The binder covered a largely helical face of an anti-sigma factor antagonist from Leptospira, where small and hydrophobic side chains lay among polar and charged ones.

Target sequence: METKSDPLNQKSNELKFSIENISSSGTLPGPAIIVQIQGDINIFSAKKLKDAFNEAIEKKVYIHLIDLSGVRTMDSSGIATFIGAQNQLSKIAGGGLVLYSLTPQIEKMLELTRLKALFRTASNFSEAIRILSV

Starting binder, an 88-residue miniprotein: SIDEVVERIIRILKRIYPDNPRVDRLIQYYRKYPDDLDAIALFAGEIAPFVFFDLPDDDDIVNNPDYLELKRLIDELFRLLAEESADD

Modelled complex:
């Protein structure tokens, strides 16, 4: 059970995400990160994600697999962060970003805003791997 | 209206990025298809990183009135697009 109190609401608004590095597999063109995200994505947590994406790129990890199964809401800063990272990675040979396991709320939001076509999405991890392997 | 919000976004973009070829191409694309909601969404989605991702720090957004206004307008544009797409 998570309380919404400050130190509060800042701790409960803190993006909880984990990053797992995987070595190049026979299907991926290079090393990848798996980013599992818990909580809502807002301007503060989007900044943390941006920093993590940039750090991975600096380490030459150009395959980003983003697990959104723990994300209920995402605002324009989150949308822009993923689009920006995707655009940067698409300029790199073998680079790419896939969002996977979208919650119904995120799926609906992307459909209503007509932004889903701008992303590569997958229903699960295995599908996300296949998208970035071709 | 969507048209009014996009024109305000374009005005700010031309001031901040007067010689940016990607911004110019996105503006031209919008103007070619100004009534196409999918085209407007693509414009909005491709412009949004200029204020939320490509800037060096988020502090620059907070302290720059043009970037704050641009963020607000992009938020509004996404909201208007969602309203136009809703099943009513």
């Amino acid at each position: 059970m998570e309380t919404k109190s400050d130190p509060l609401n800042q701790k409960s608004n803190e993006l909880k995400f984990s990053i797992e590095n995987i070595s190049s597999s026979g299907t991926l063109p290079g090393p990848a990160i798996i980013v599992q995200i818990q909580g809502d994505i807002n301007i503060f947590s989007a900044k943390k994600l941006k920093d993590a994406f940039n750090e991975a790129i600096e380490k030459k990890v150009y395959i980003h697999l983003i697990d959104l199964s723990g994300v209920r809401t995402m605002d324009s800063s989150g949308i822009a962060t993923f689009i920006g990272a995707q655009n940067q990675l698409s300029k790199i040979a073998g680079g790419g970003l896939v969002l996977y396991s979208l919650t119904p709320q995120i799926e609906k939001m992307l459909e209503l805003t007509r932004l889903k076509a701008l992303f590569r999405t997958a229903s699960n991890f295995s599908e996300a791997i296949r998208i970035l392997s071709v | 209206s969507i048209d009014e919000v996009v024109e305000r976004i374009i005005r700010i973009l031309k001031r901040i990025y007067p010689d940016n070829p990607r911004v110019d191409r996105l503006i031209q694309y919008y103007r070619k298809y100004p009534d196409d909601l999918d085209a407007i969404a693509l414009f909005a989605g491709e412009i949004a990183p200029f204020v939320f991702f490509d800037l060096p720090d988020d502090d620059d957004i907070v302290n720059n009135p043009d970037y704050l206004e641009l963020k607000r307008l992009i938020d509004e544009l996404f909201r208007l697009l969602a309203e136009e797409s809703a099943d009513d």

The binder's third helix lay across target Ala80, Ile83 and Gly84, the following loop passed Lys47 and Lys50, and the fourth helix ran from Ile43 past Ser76 to Leu112. All structures and binding changes were computed by a predictive model, not measured. Each mutant was built on and compared with the incumbent, the best design up to that point.

## Mutant 1

F53W+L81I was predicted to bind better and became the incumbent. In the third helix, binder Trp53 kept the phenylalanine's contacts with target Lys50, Thr81, Gly84 and Ala85, reached target Phe53 and Asn54, and hydrogen-bonded to Gln88. In the fourth helix, Ile81 settled against target Thr113, which leucine had only grazed. Fuller packing at either position could explain the gain.

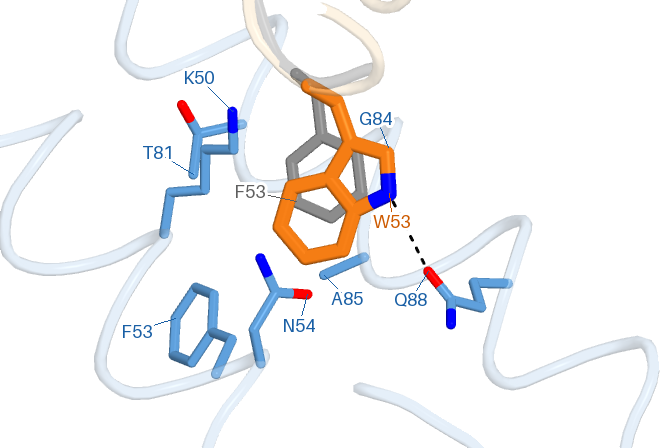
F53W, with the old side chain gray, the new one orange, and target residues including Lys50, Phe53 and Gln88 blue. In every panel, a dashed line is a polar contact in that particular model; some don't hold up in repeat predictions, and the text doesn't count them.

## Mutant 2

P49A+D59E+K71H ranked far higher, and all three edits were carried forward. Binder Ala49 packed on target Ala80 and Ile83, whereas proline had met Ile83 and Gly84. His71 retained the contact with target Ile43 and added a hydrogen bond to target Asp75, while Glu59 in the loop only brushed Lys47. Binder Phe52 gained target Ala46 and Lys50, although Trp53 lost its Gln88 hydrogen bond. Removing proline may have let the helix seat better, but no edit was tested alone.

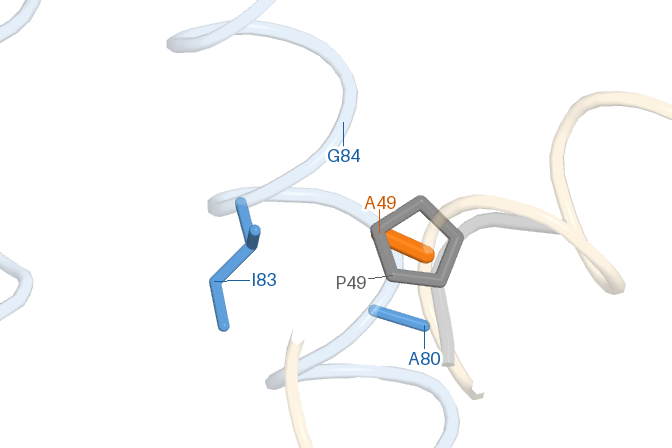
P49A beside target Ala80, Ile83 and Gly84.

## Mutant 3

A41Y+L55D was predicted to diminish binding sharply. Binder Ala41 had rested against target Arg114, and the Leu55 backbone had hydrogen-bonded to Lys50. The model could not place this mutant reliably, so crowding by the tyrosine remained conjecture.

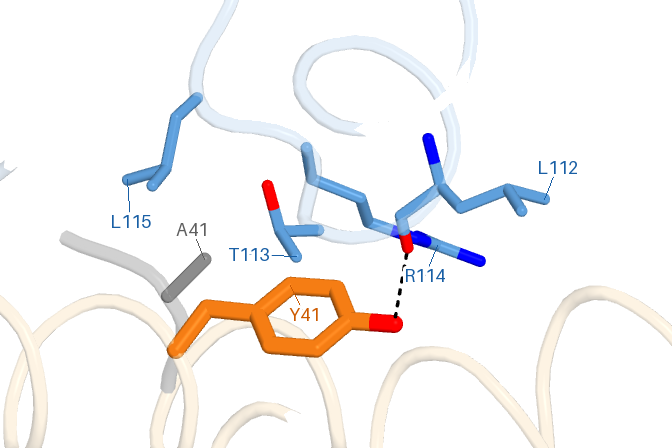
A41Y near target Leu112, Thr113, Arg114 and Leu115.

## Mutant 4

E46Y+D58N ranked far lower. Binder Tyr46 exchanged the glutamate's hydrogen bond to target Asn87 for packing on Ile83 and Leu118, and binder Ala49 and Phe52 both lost contacts. Position 58 had no stable target contact in either form, suggesting that the lost polar link mattered more.

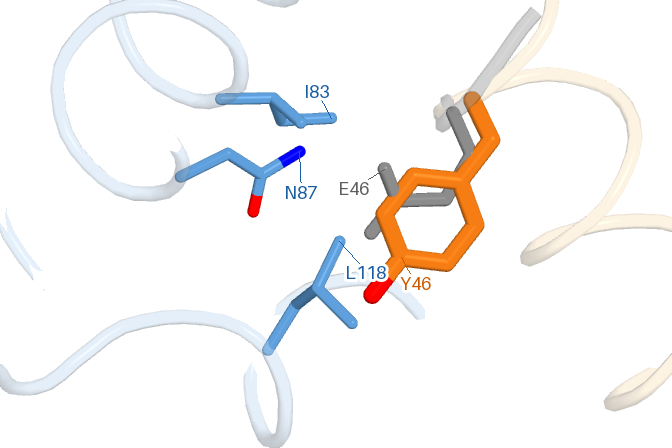
E46Y with target Ile83, Asn87 and Leu118.

## Mutant 5

L42A+D57L underperformed in silico. Shortening binder Leu42 nearly removed its contact with target Leu118. In the loop, Leu57 lay against target Lys50, whereas aspartate had made a backbone hydrogen bond to Lys47. Removing a like charge near target Asp51 apparently did not offset these losses.

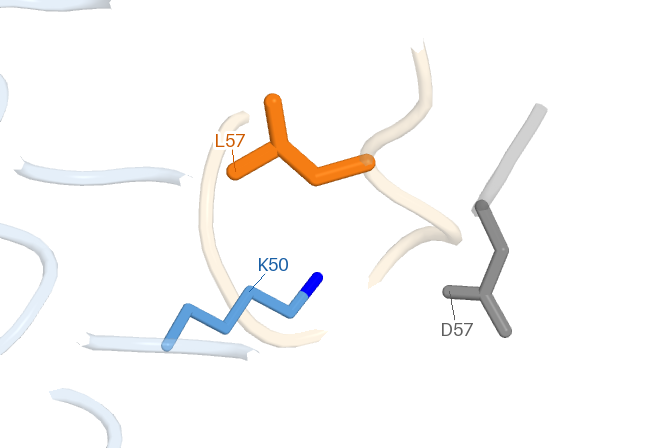
D57L near target Lys50, with the old binder laid onto the new pose.

## Mutant 6

F52I+I74F left predicted binding about the same, and the incumbent stayed. Binder Ile52 kept the backbone hydrogen bond to target Lys50 and packed on Ser77 and Ala80, a smaller footprint than the ring's. Phe74 scarcely reached target Ser76, which isoleucine had packed against. Both positions seemed to allow another hydrophobic shape.

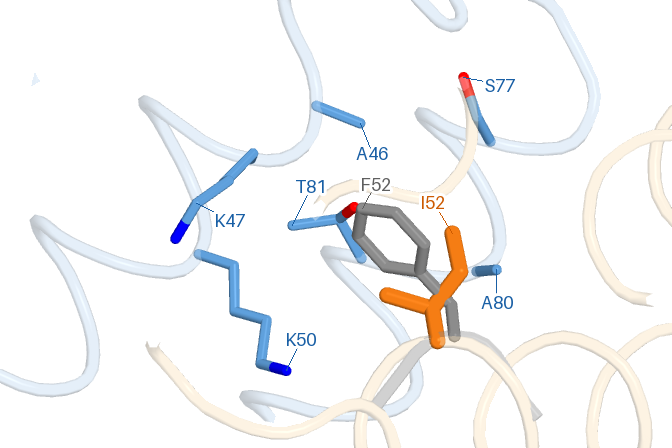
F52I among target Ala46, Lys50, Ser77 and Ala80.

## Mutant 7

N64D+L68Q+D75N was predicted to bind much worse. Binder positions 64 and 68 made no lasting target contact before or after. Binder Asn75 preserved the hydrogen bonds to target Ser76 and removed a like charge near target Asp75. These contacts did not explain the drop, although binder Phe52 shifted from target Ala46 and Lys50 toward Ser76 and Ser77.

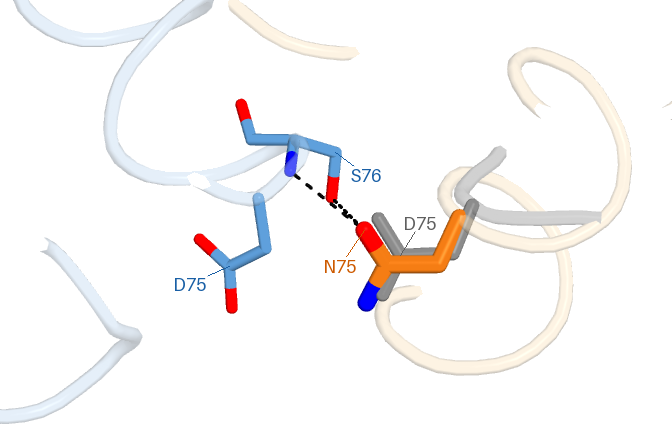
Binder edit D75N opposite target Asp75 and Ser76.

## Mutant 8

F52I+D57L+D88Q ranked lower. Binder Ile52 packed only on target Ala80, and terminal Gln88 gained a hydrogen bond to target Arg114. Leu57 lost the backbone bond to target Lys47, and neighboring Leu55 lost its bond to Lys50. Because F52I had been tolerated earlier, a loosened loop was the likelier cause.

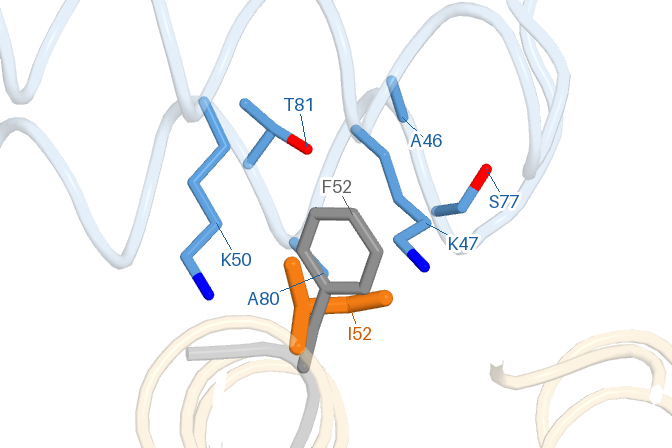
F52I with target Lys47, Lys50, Ala80 and Thr81.

## Mutant 9

With G45A+F52I, the ranking was essentially unchanged. The methyl of binder Ala45 made only glancing contact with target Ile79, Ile83, Leu115 and Leu118, where glycine had grazed Ile83. Ile52 again sat on target Ser77 and Ala80. Neither edit was retained.

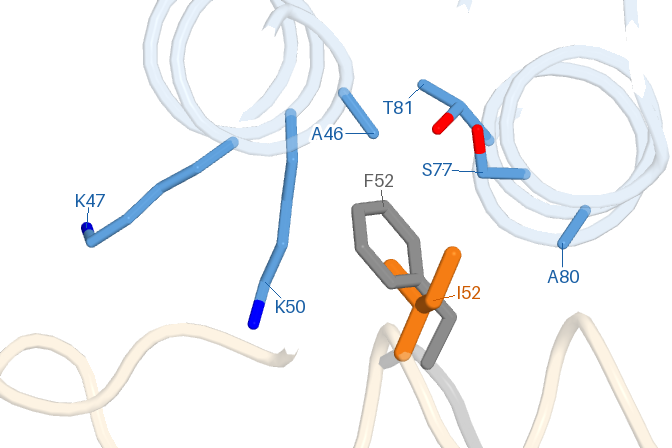
F52I near target Ala46, Ser77, Ala80 and Thr81.

## Mutant 10

L42A+D57L+Y67F was predicted to bind worse. Binder Ala42 lost target Leu118 entirely, and Leu57 packed on Lys47 instead of hydrogen-bonding to it. Phe67 in the fourth helix found a new contact with target Ile43, but this did not rescue the pair that had underperformed in mutant 5.

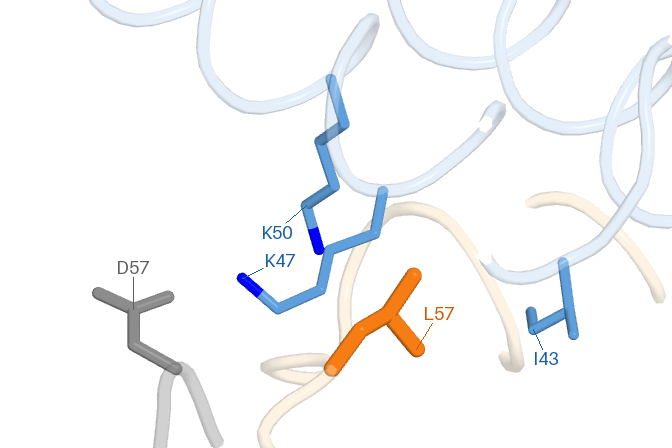
D57L near target Ile43, Lys47 and Lys50, with the old binder laid onto the new pose.

## Mutant 11

A41M+E46D underperformed by a wide margin in silico. Binder Met41 extended its reach from target Arg114 to Thr113 and Leu115, but Asp46, one carbon shorter than glutamate, no longer reached Asn87. Binder Ala49 and Phe52 lost packing, as in mutant 4. Either added bulk or the missing hydrogen bond may have unseated the third helix.

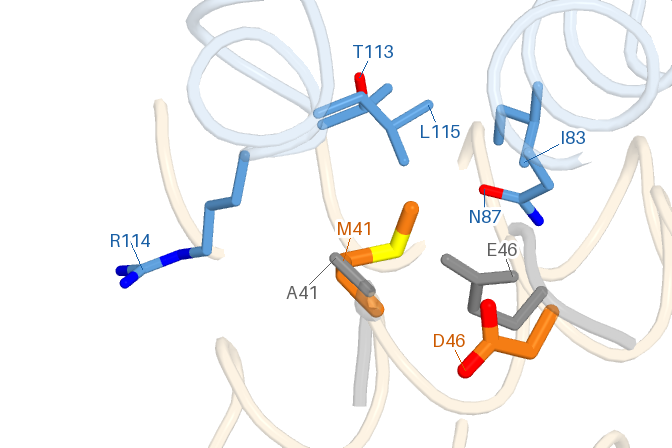
A41M+E46D with target Ile83, Asn87, Arg114 and Leu115.

## Mutant 12

A large fall in rank followed A49T+D75T+A86L. Binder Thr75 kept the hydrogen bonds to target Ser76, and Leu86 packed more fully on Leu112. Thr49, however, only skimmed target Ala80, Ile83 and Gly84, and the third helix lost contacts with Leu118, Asn87 and Ala80. A branched side chain probably fitted poorly where alanine had lain close.

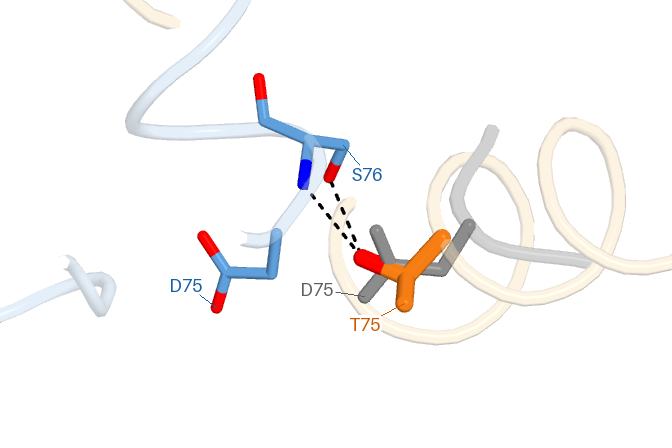
Binder edit D75T beside target Asp75 and Ser76.

## Mutant 13

L42A+F52I+I61T was predicted to diminish binding. Binder Ala42 again fell short of target Leu118, and the smaller, polar Thr61 gave up the loop's packing on Ile43. Ile52 sat as in the neutral mutants, which pointed to those two hydrophobic losses.

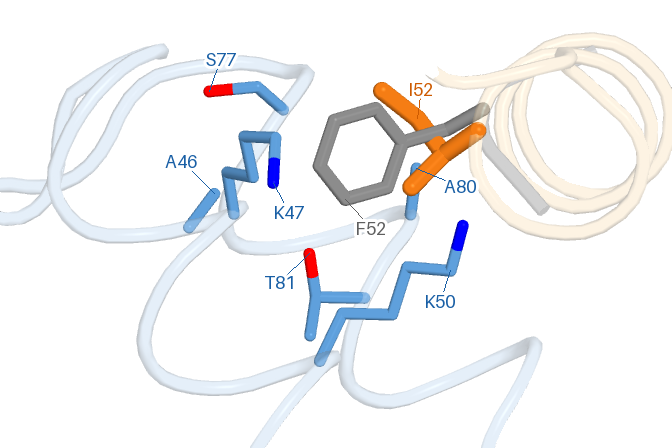
F52I with target Lys50, Ser77, Ala80 and Thr81.

## Mutant 14

L55Y+H71Y+I81L ranked below the incumbent. Binder Tyr55 preserved the backbone bond to target Lys50. Tyr71 still packed on target Ile43 but lacked histidine's hydrogen bond to target Asp75, and restoring Leu81 weakened contact with Thr113. The mutant thus undid two interactions gained earlier, either of which may have mattered.

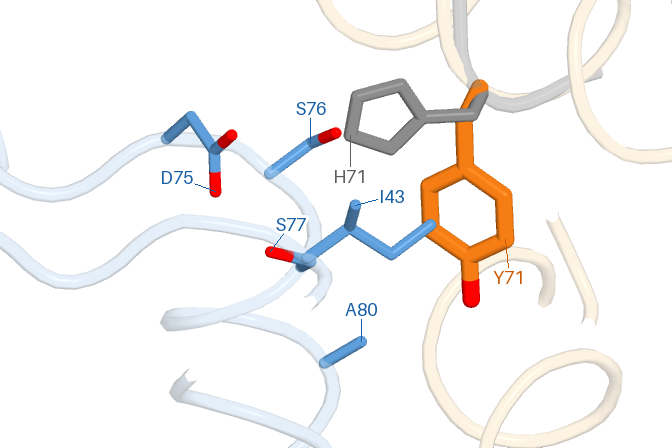
H71Y near target Ile43, Asp75 and Ser76.

## Mutant 15

Predicted binding was far worse for A41I+W53Q+D88Y. No dependable complex emerged, so the new contacts were unknown. Losing binder Trp53's broad packing was a plausible cause, though Ile41 also added bulk where alanine had met target Arg114. The terminal aspartate had hardly touched that arginine.

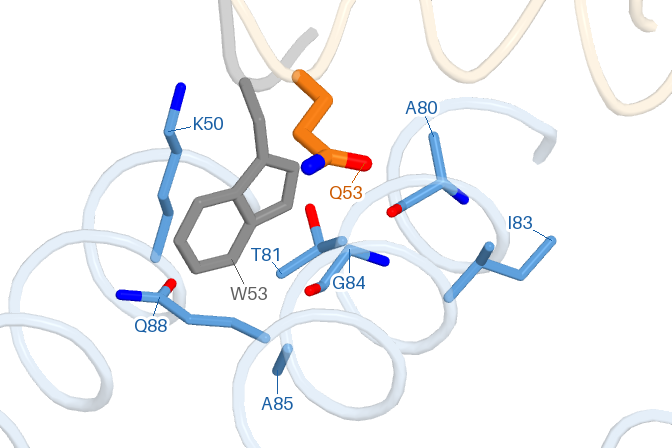
W53Q with target Lys50, Thr81, Gly84 and Gln88.

## Mutant 16

F78L+A82G performed on par with the incumbent in silico and was not adopted. Binder Leu78 lost target Ile79 but still covered Ser76, Thr113 and Leu115, while Gly82 kept only slight contact with Leu112. This stretch of the fourth helix appeared to tolerate smaller residues.

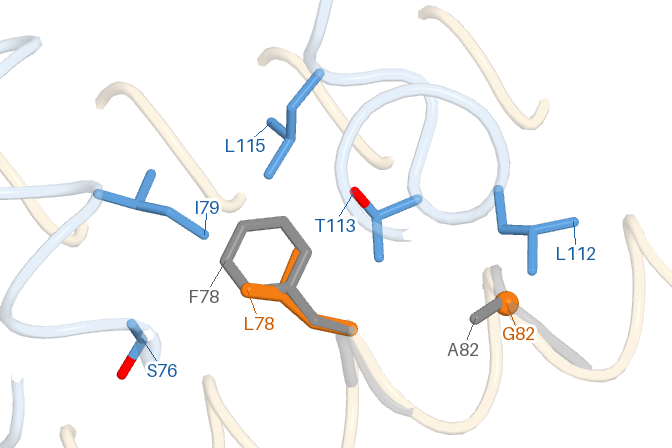
F78L+A82G facing target Ser76, Ile79, Leu112, Thr113 and Leu115.

## Mutant 17

A48L+W53Y+I61V was predicted to bind worse. Binder Leu48 spread from target Ala80 onto Ser76 and Ile79, while Phe52 lost Ala46 and Lys50. Tyr53 hydrogen-bonded to target Gln88 but did not reach target Phe53 or Asn54, and Val61 lost Ile43. The larger Leu48 may have displaced Phe52, but the edits' effects could not be separated.

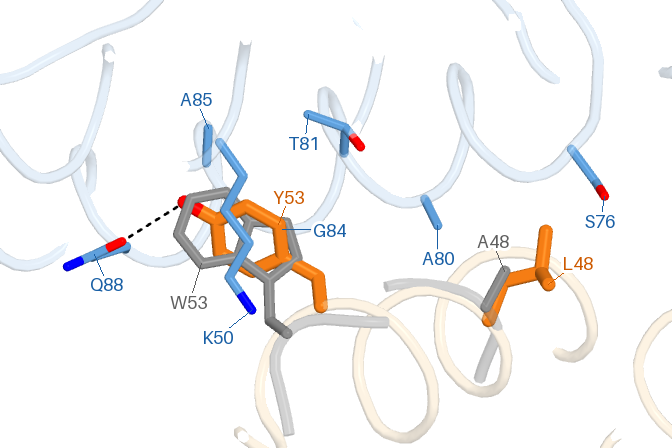
W53Y+A48L with target Lys50, Ser76, Ala80, Gly84 and Gln88.

## The resulting design and its interface

The best design was mutant 2, carrying P49A+F53W+D59E+K71H+L81I. It ranked far above the start and had a confidently predicted interface.

Final sequence: SIDEVVERIIRILKRIYPDNPRVDRLIQYYRKYPDDLDAIALFAGEIAAFVFWDLPDDEDIVNNPDYLELHRLIDELFRLIAEESADD

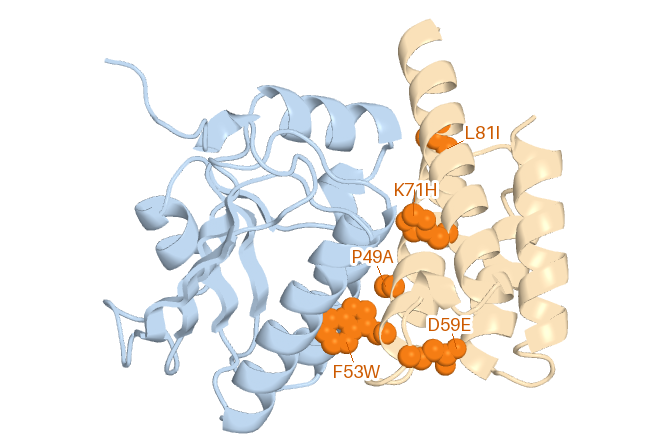
The final complex, with the target pale blue, the binder pale orange and the side chains that differ from the start as orange spheres.

Because edits came in groups, preferences at single positions remained inferences. The predictions favored a close-lying third helix, with binder Trp53 spanning target Lys50, Phe53, Thr81, Gly84 and Gln88, a small Ala49 against Ala80 and Ile83, and phenylalanine or isoleucine at position 52. Along the same helix, they favored alanine at 41 beside target Arg114, leucine at 42 for Leu118, and glutamate at 46, long enough to hydrogen-bond to Asn87. Binder Asp38 formed a salt bridge with Arg114 but was never varied.

In the loop, the predictions favored keeping binder Asp57 near target Lys47 and Ile61 on Ile43. In the fourth helix, they favored His71 for its hydrogen bond to target Asp75 and Ile81 against Thr113, with some latitude at 74, 78 and 82. Binder Asp75 was best kept despite the nearby like charge, since both replacements occurred in mutants that ranked far lower.

The changes to avoid, on these predictions, were added bulk at binder positions 41 and 49, shorter hydrophobic side chains at 42, 53 and 61, and hydrophobic replacements for the acids at 46 and 57. New contacts at the edges did not make up for disturbing these positions.